User: The target is a membrane-bound protein, possibly just one domain of it: MQTKVTDYIEAIIAAKLANDGKTLMHLRDGAKGEVVDLYDVAEAIFDVTNDIIIHIDTSQAINEARLRLIVDKLSEDTQLDIYDAFDARGDELFK

The starting minibinder is: SEKPRILNIIDIFPAGRRDNIELKKVHRRFFEVGKTANSLEDVKELVRLIDRMDELITLIFASIDEVERLEAQF

Computed backbone of the complex, before any changes:
């Protein structure tokens, strides 16, 4: 019996949002049993994850914009401390 | 006077960005493996990559929520 790819994706997303490791493990075991449609399952998971990444990119961009506005209103001494700390961490982030 | 709170955000926000960079790498790898998957070992790798993406997504949303909560204090 084949499970629809959309049913797998919905169940995976729901289990991830609920932080339900037992259900995630069960869904992974079910995927193993349906190897024949593997490419279709993988493509659907890839597409859903792509939508999640777009949402993450947007949310992080909003957070960054708000952070920049907050920093602009702080004292010059505090701004300099923040820029120095951010520069050091920025180098680490992109290595 | 607001320095300790802003420094917490500067710690948390870049970590979330770093996790998203890793998520994009794992996401790309998942697609590449999925394109040619034809064995039990390929299925095991896909399952491992799903588990890794789940971990990263969880961490990233936690960081987004925490940064948003801290920013609201300003």
């Amino acid at each position: 019996m084949q499970t629809k790819v959309t049913d797998y994706i919905e169940a995976i997303i729901a289990a991830k949002l609920a932080n339900d490791g037992k259900t995630l493990m069960h869904l992974r075991d079910g995927a193993k049993g349906e190897v024949v449609d593997l490419y279709d399952v993988a493509e659907a998971i890839f597409d859903v994850t792509n939508d999640i990444i777009i949402h993450i990119d947007t949310s992080q961009a909003i957070n960054e914009a708000r952070l920049r506005l907050i920093v602009d209103k702080l004292s010059e001494d505090t701004q300099l401390d923040i820029y120095d700390a951010f520069d050091a961490r920025g180098d680490e982030l992109f290595k | 006077s607001e320095k300790p709170r802003i420094l917490n955000i500067i710690d948390i926000f870049p970590a979330g960005r770093r996790d998203n960079i890793e998520l994009k790498k794992v996401h790309r790898r998942f697609f590449e493996v999925g394109k040619t998957a034809n064995s039990l070992e390929d299925v095991k790798e896909l399952v491992r990559l799903i588990d890794r993406m789940d971990e990263l997504i969880t961490l990233i949303f936690a960081s987004i929520d925490e940064v948003e909560r801290l920013e609201a204090q300003f």

Expert: All structures and effects on binding here are computational judgments from a model's view of the interface, not measurements.

User: What does I6F do to the binder?

Expert: I6, in the first helix, rests against the target's L74 and I82. The predicted effect is strongly negative. F6 finds no lasting contact and the binder sits differently, which suggests the ring is too bulky for this spot.

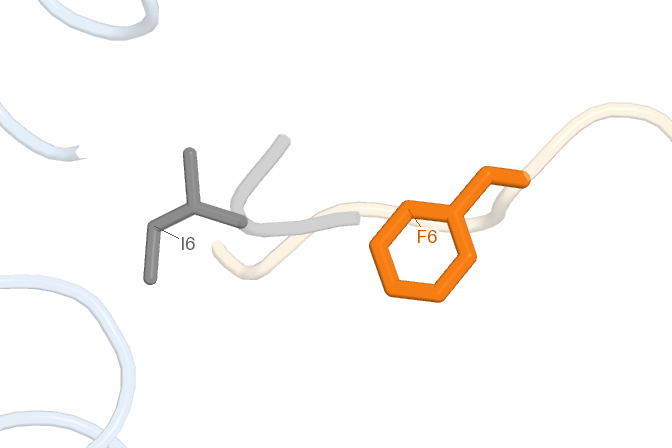
I6F is overlaid with the old side chain gray and the new one orange; target residues, blue elsewhere, are too distant to draw. Each close-up shows one of several predicted models, with close polar atoms joined by dashes; the text counts only contacts that most of the models share.

User: And I64A?

Expert: I64, in the second helix, lies against the target's I56, S59 and Q60. Alanine is expected to reduce affinity sharply. It holds no steady contact, the binder shifts, and its K3 and I6 lose partners. The larger side chain probably keeps the binder seated.

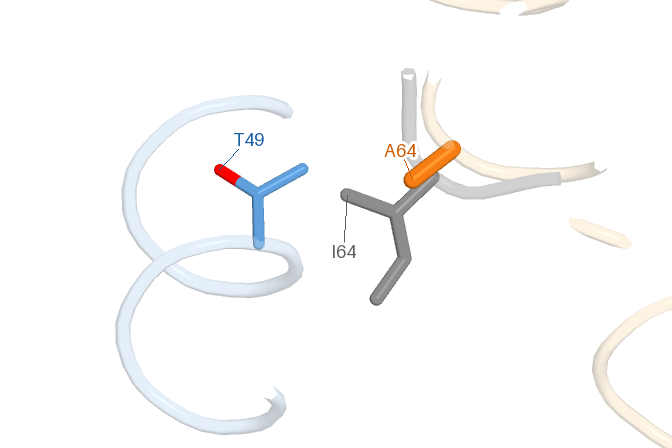
I64A is shown in overlay with the target's T49.

User: What about reversing a charge with E68K?

Expert: E68 forms a salt bridge with the target's R66. This variant is predicted to bind worse. K68 only grazes the target's N63 and R66, and the binder shifts, losing contacts with target L38. Replacing an attractive charge pair with two positive charges is the likely cause.

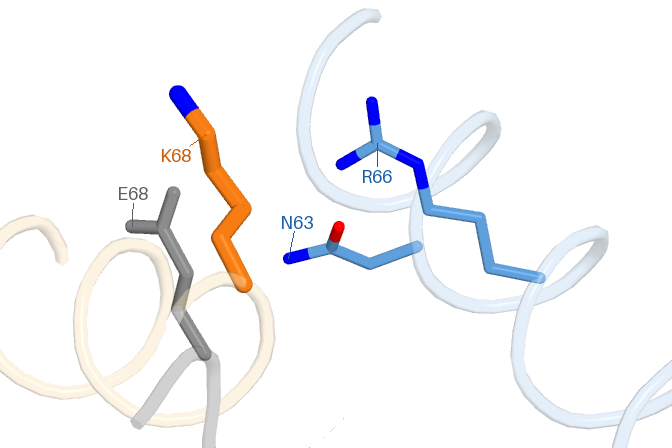
E68K is shown with the target's N63 and R66.

User: How does H27Y fare?

Expert: H27 nestles among the target's F46, T49, N50 and I53, hydrogen bonding to the backbone of F46 and N50. The modelled interaction gets weaker. Y27 keeps those neighbours but only the bond to F46, so the longer ring may fit less precisely.

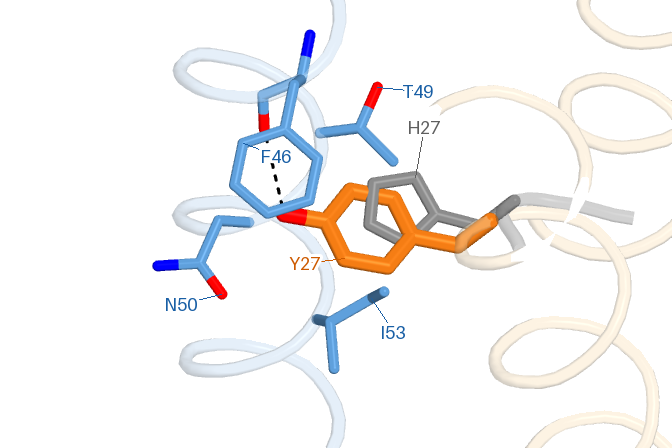
H27Y appears among the target's F46, T49, N50 and I53.

User: What happens with F31H?

Expert: F31 leans on the target's F46. The change is expected to enhance affinity, and this variant becomes the reference. H31 keeps that contact and adds a hydrogen bond to the target's E43. A ring with polar atoms seems to suit both neighbours, though a few contacts elsewhere also change.

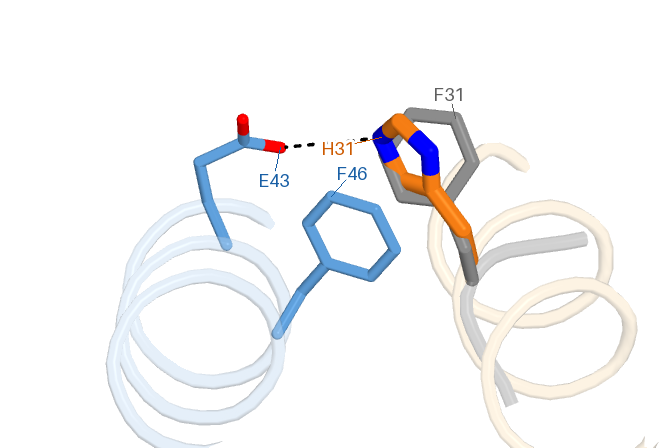
F31H is shown with the target's E43 and F46.

User: With H31 in place, what does I10E do?

Expert: I10 touches the target's I82 and F86, and its backbone hydrogen bonds to target R89. Glutamate is expected to hurt badly. E10 has no stable partner, and the binder moves, losing contacts near its N-terminus. Burying a charge against this hydrophobic patch is probably too costly.

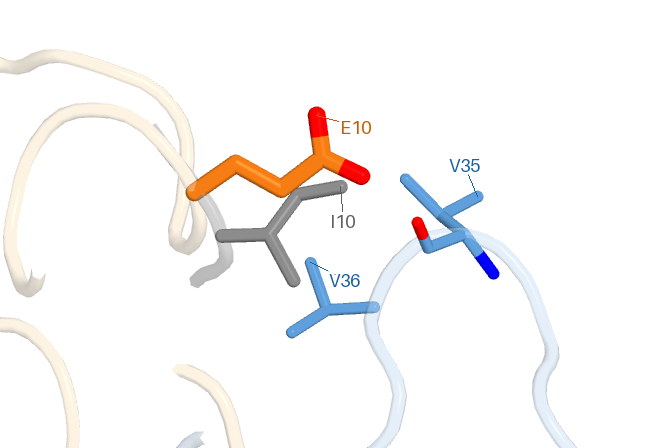
I10E is shown in overlay with the target's V35 and V36.

User: And I57Y?

Expert: I57 sits against the target's I52. The predicted effect is negative. Y57 still meets that residue, and the binder's R17 and M53 gain contacts, so the contacts do not explain the decline.

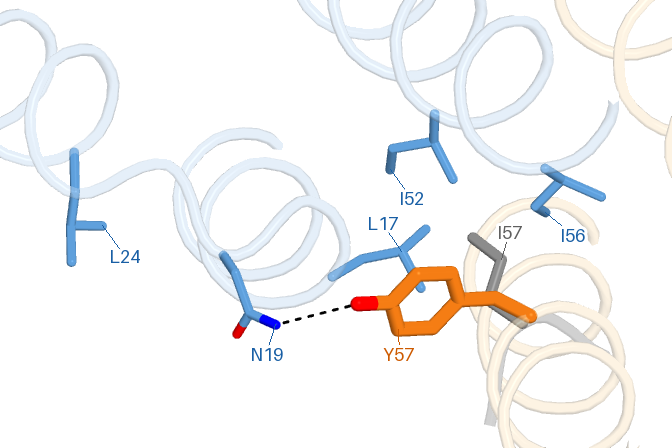
I57Y appears with the target's L17, N19, L24, I52 and I56.

User: What about M53T?

Expert: The binder's M53 only brushes the target's T49. The variant is predicted to bind far worse. T53 grazes target N63 in a shifted arrangement, and the binder's H27 loses its bond to the target backbone. Methionine may support the binder's own helices, a job for which short, branched threonine is less suited.

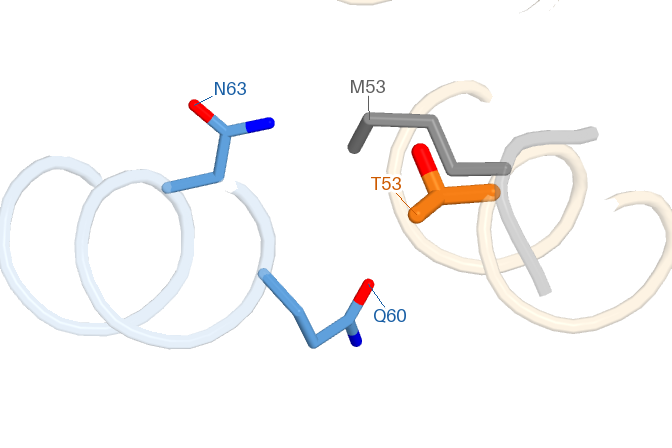
M53T is shown in overlay with the target's Q60 and N63.

User: How does F13Y compare with the reference?

Expert: F13 contacts the target's Q60, N63, E64, L67 and L93. Predicted binding is about the same, so F13 stays. Y13 adds hydrogen bonds to target E64 and the Q60 backbone but gives up L67. The gains may simply offset the losses.

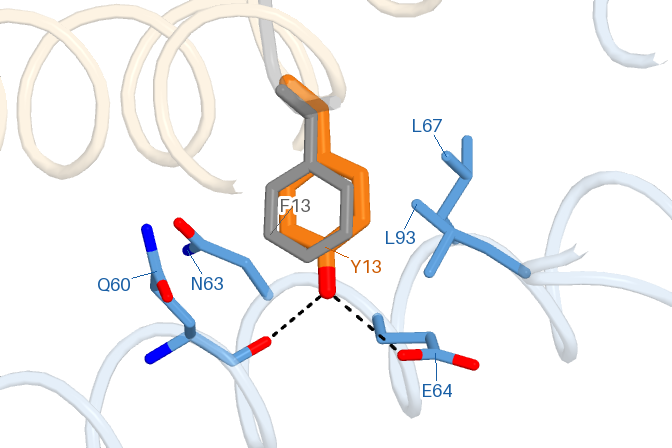
F13Y appears among the target's Q60, N63, E64, L67 and L93.

User: And V43N?

Expert: V43 touches the target's L38. The predicted effect is neutral, and the reference stands. N43 makes the same contact, suggesting that this position tolerates a small polar side chain.

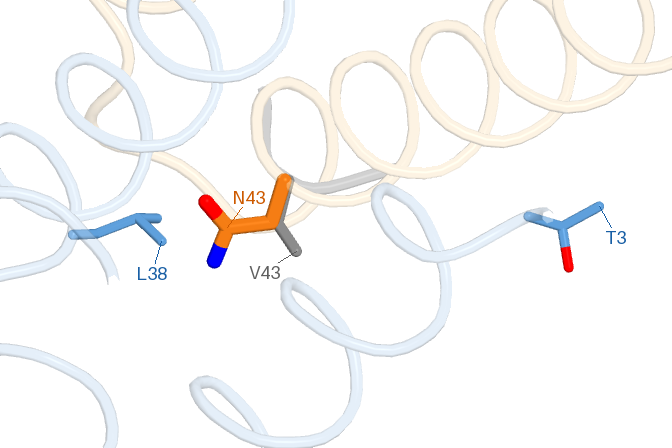
V43N is shown with the target's T3 and L38.

User: What does H27N do?

Expert: In the reference, H27 bonds to the backbone of target F46 and fits against F46, T49, N50 and I53. Asparagine is expected to reduce affinity greatly. The binder can no longer be placed reliably, so its new contacts are unknown. Since tyrosine also falls short, the site seems to prefer histidine's particular size and bonding geometry.

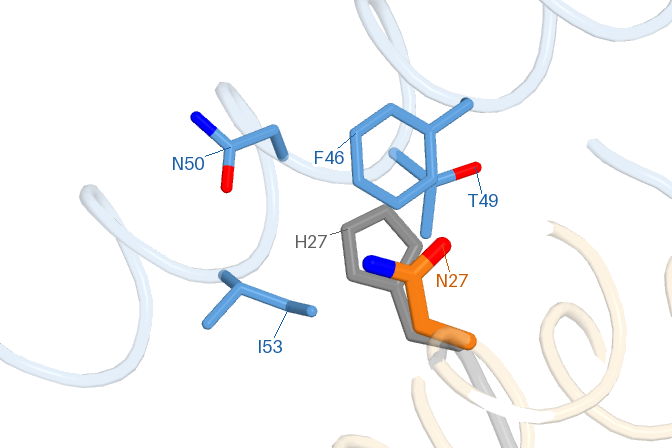
H27N is laid onto the reference pose beside the target's F46, T49, N50 and I53.

User: What about I64S?

Expert: I64 covers the target's I56, S59 and Q60. The modelled interaction gets much weaker. S64 hydrogen bonds to target N63, but the binder shifts and its I10 and F13 lose some original contacts. As with alanine, the missing hydrophobic bulk is the likely problem.

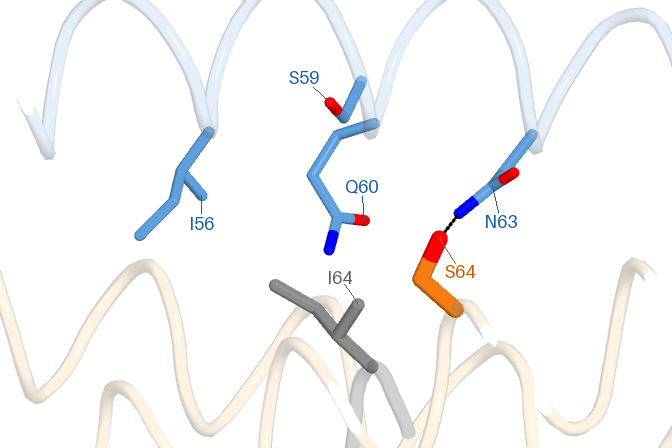
I64S appears with the target's I56, S59, Q60 and N63.

User: How does F13Q fare?

Expert: The F13 ring lies across the target's Q60, N63, E64, L67 and L93. Expected affinity is essentially unchanged, and the reference keeps F13. Q13 reaches the same residues only lightly, so tight aromatic packing appears dispensable here.

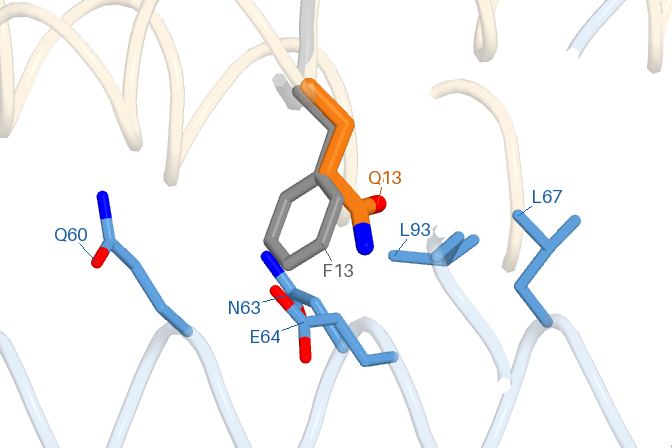
F13Q is shown with the target's Q60, N63, E64, L67 and L93.

User: And F13N?

Expert: This replaces the same ring, with the same neighbours. The predicted effect is strongly negative. N13 hydrogen bonds to the target's Q60 and R89, while the binder shifts and sheds N-terminal contacts. Phenylalanine, tyrosine and glutamine all reach farther, so asparagine may be too short to span the site.

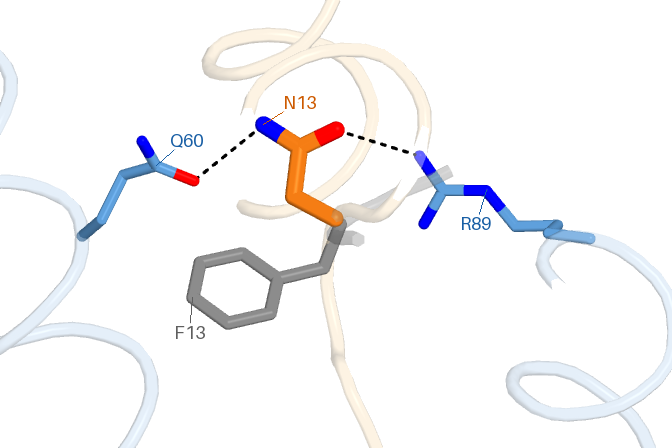
F13N is shown in overlay with the target's Q60 and R89.

User: What happens with H31K?

Expert: H31 hydrogen bonds to the target's E43 and rests on its F46. The variant is predicted to bind much worse, and no dependable placement emerges. Lysine could in principle pair with E43, but histidine and phenylalanine both do better, hinting that a ring against F46 matters more than charge.

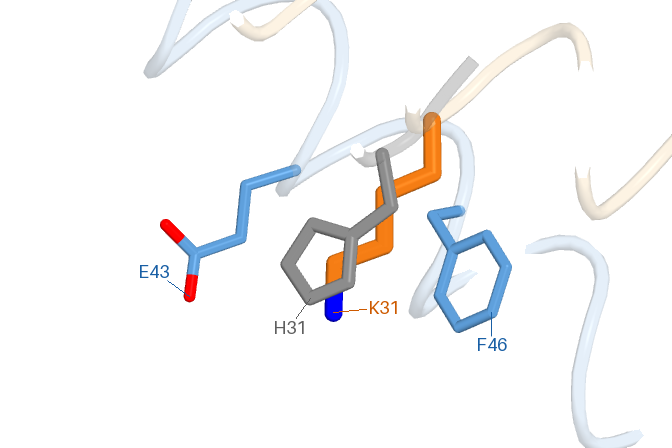
H31K appears with the target's E43 and F46.

User: What about N20H?

Expert: N20 touches the target's I56 and hydrogen bonds to its D57 and Q60. Histidine is expected to hurt a great deal. H20 keeps the D57 bond but loses Q60, as do the binder's F13, G16 and I64. The compact amide probably holds Q60 where several binder residues can meet it.

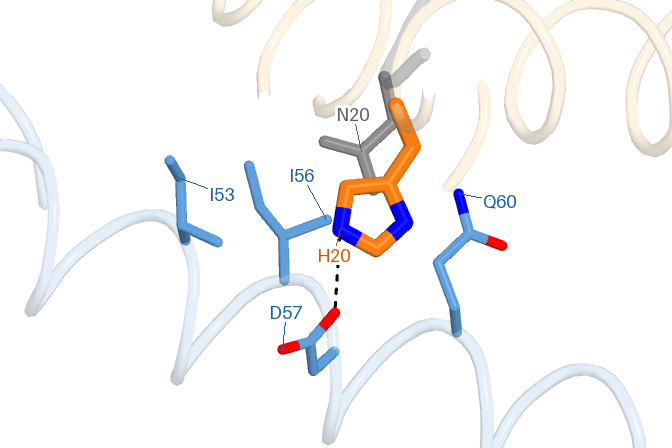
N20H is shown with the target's I53, I56, D57 and Q60.

User: And P14F?

Expert: P14 contacts the target's F86. The modelled interaction gets stronger, making F31H+P14F the reference. F14 spreads across the target's F86, R89, G90 and L93, and the binder's I6, I10 and F13 gain contacts. The ring likely covers surface that proline leaves open, and removing a proline may also steady the helix.

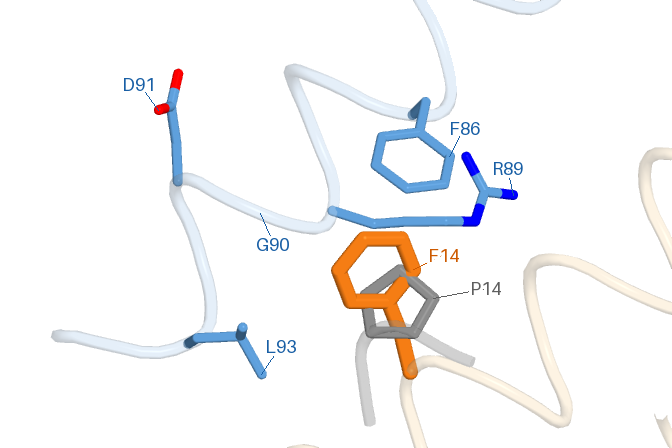
P14F appears with the target's F86, R89, G90, D91 and L93.

User: On that reference, what does I21V do?

Expert: I21 lies against the target's L93 and F94. The variant is predicted to bind about equally well and is not carried forward. V21 keeps only F94, so the contact with L93 seems to add little from this position.

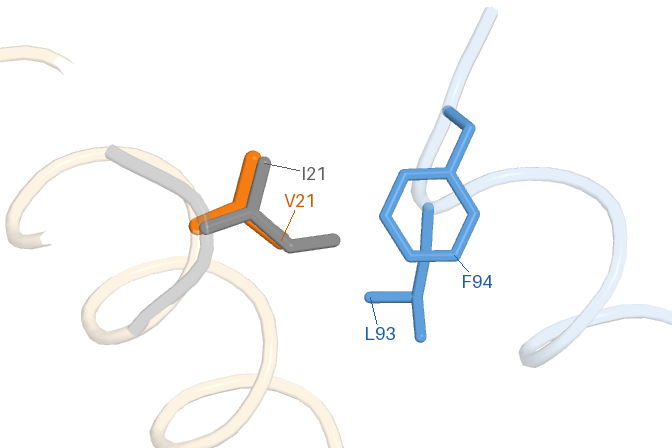
I21V is shown with the target's L93 and F94.

User: How does E71Q fare?

Expert: E71 runs along the target's R66, L67 and I70 and bonds to the L67 backbone. The modelled interaction hardly changes in strength, so E71 stays. Q71 keeps target I70 and bonds to the N63 backbone instead. The binder's E68 loses its salt bridge while its I64 gains a backbone bond to N63, perhaps an even trade.

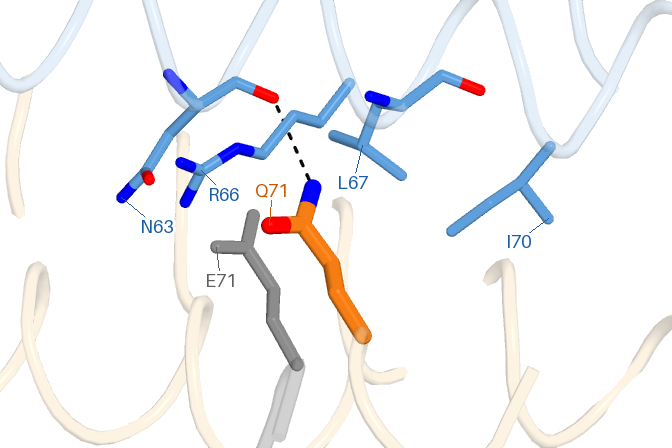
E71Q appears with the target's N63, R66, L67 and I70.

User: Which design is best overall, and what does this target want from a binder?

Expert: The best is F31H+P14F, predicted to bind far better than the starting design, with a confidently modelled interface: SEKPRILNIIDIFFAGRRDNIELKKVHRRFHEVGKTANSLEDVKELVRLIDRMDELITLIFASIDEVERLEAQF

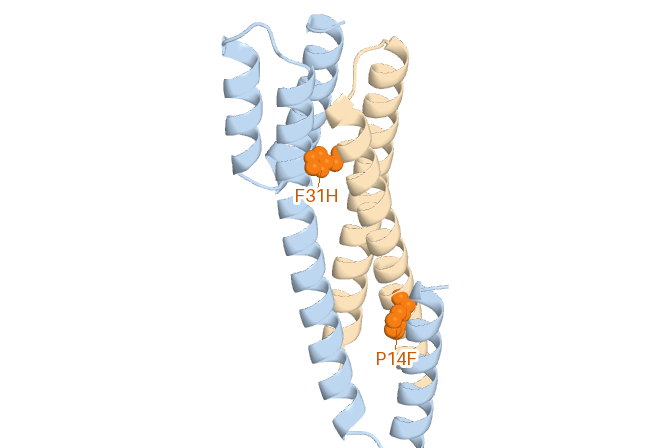
The whole complex shows the target in pale blue and the binder in pale orange, with the binder's F14 and H31 as orange spheres.

The predictions favor well-fitted hydrophobic side chains along both binder helices. That means isoleucine at 6 against the target's L74 and I82, isoleucine at 10 and phenylalanine at 14 around its F86, and isoleucines at 57 and 64 against its I52 and I56. Methionine is preferred to threonine at 53 despite making little direct contact.

They also favor polar residues that pack and hydrogen bond at once: N20 for the target's D57 and Q60, H27 for its F46 backbone, and H31 for its E43 and F46. Glutamate suits position 68, opposite target R66. Position 13 appears to need reach more than a ring, and the binder tolerates I21V, V43N and E71Q individually.

The predictions argue against large rings at 6 and 57, a negative charge at 10, small side chains at 64, asparagine at 13, histidine at 20, tyrosine or asparagine at 27, and lysine at 31 or 68. A new hydrogen bond is not enough by itself: it accompanies a predicted gain in F31H, where the local packing survives, but does not rescue I64S or F13N, where that packing is lost.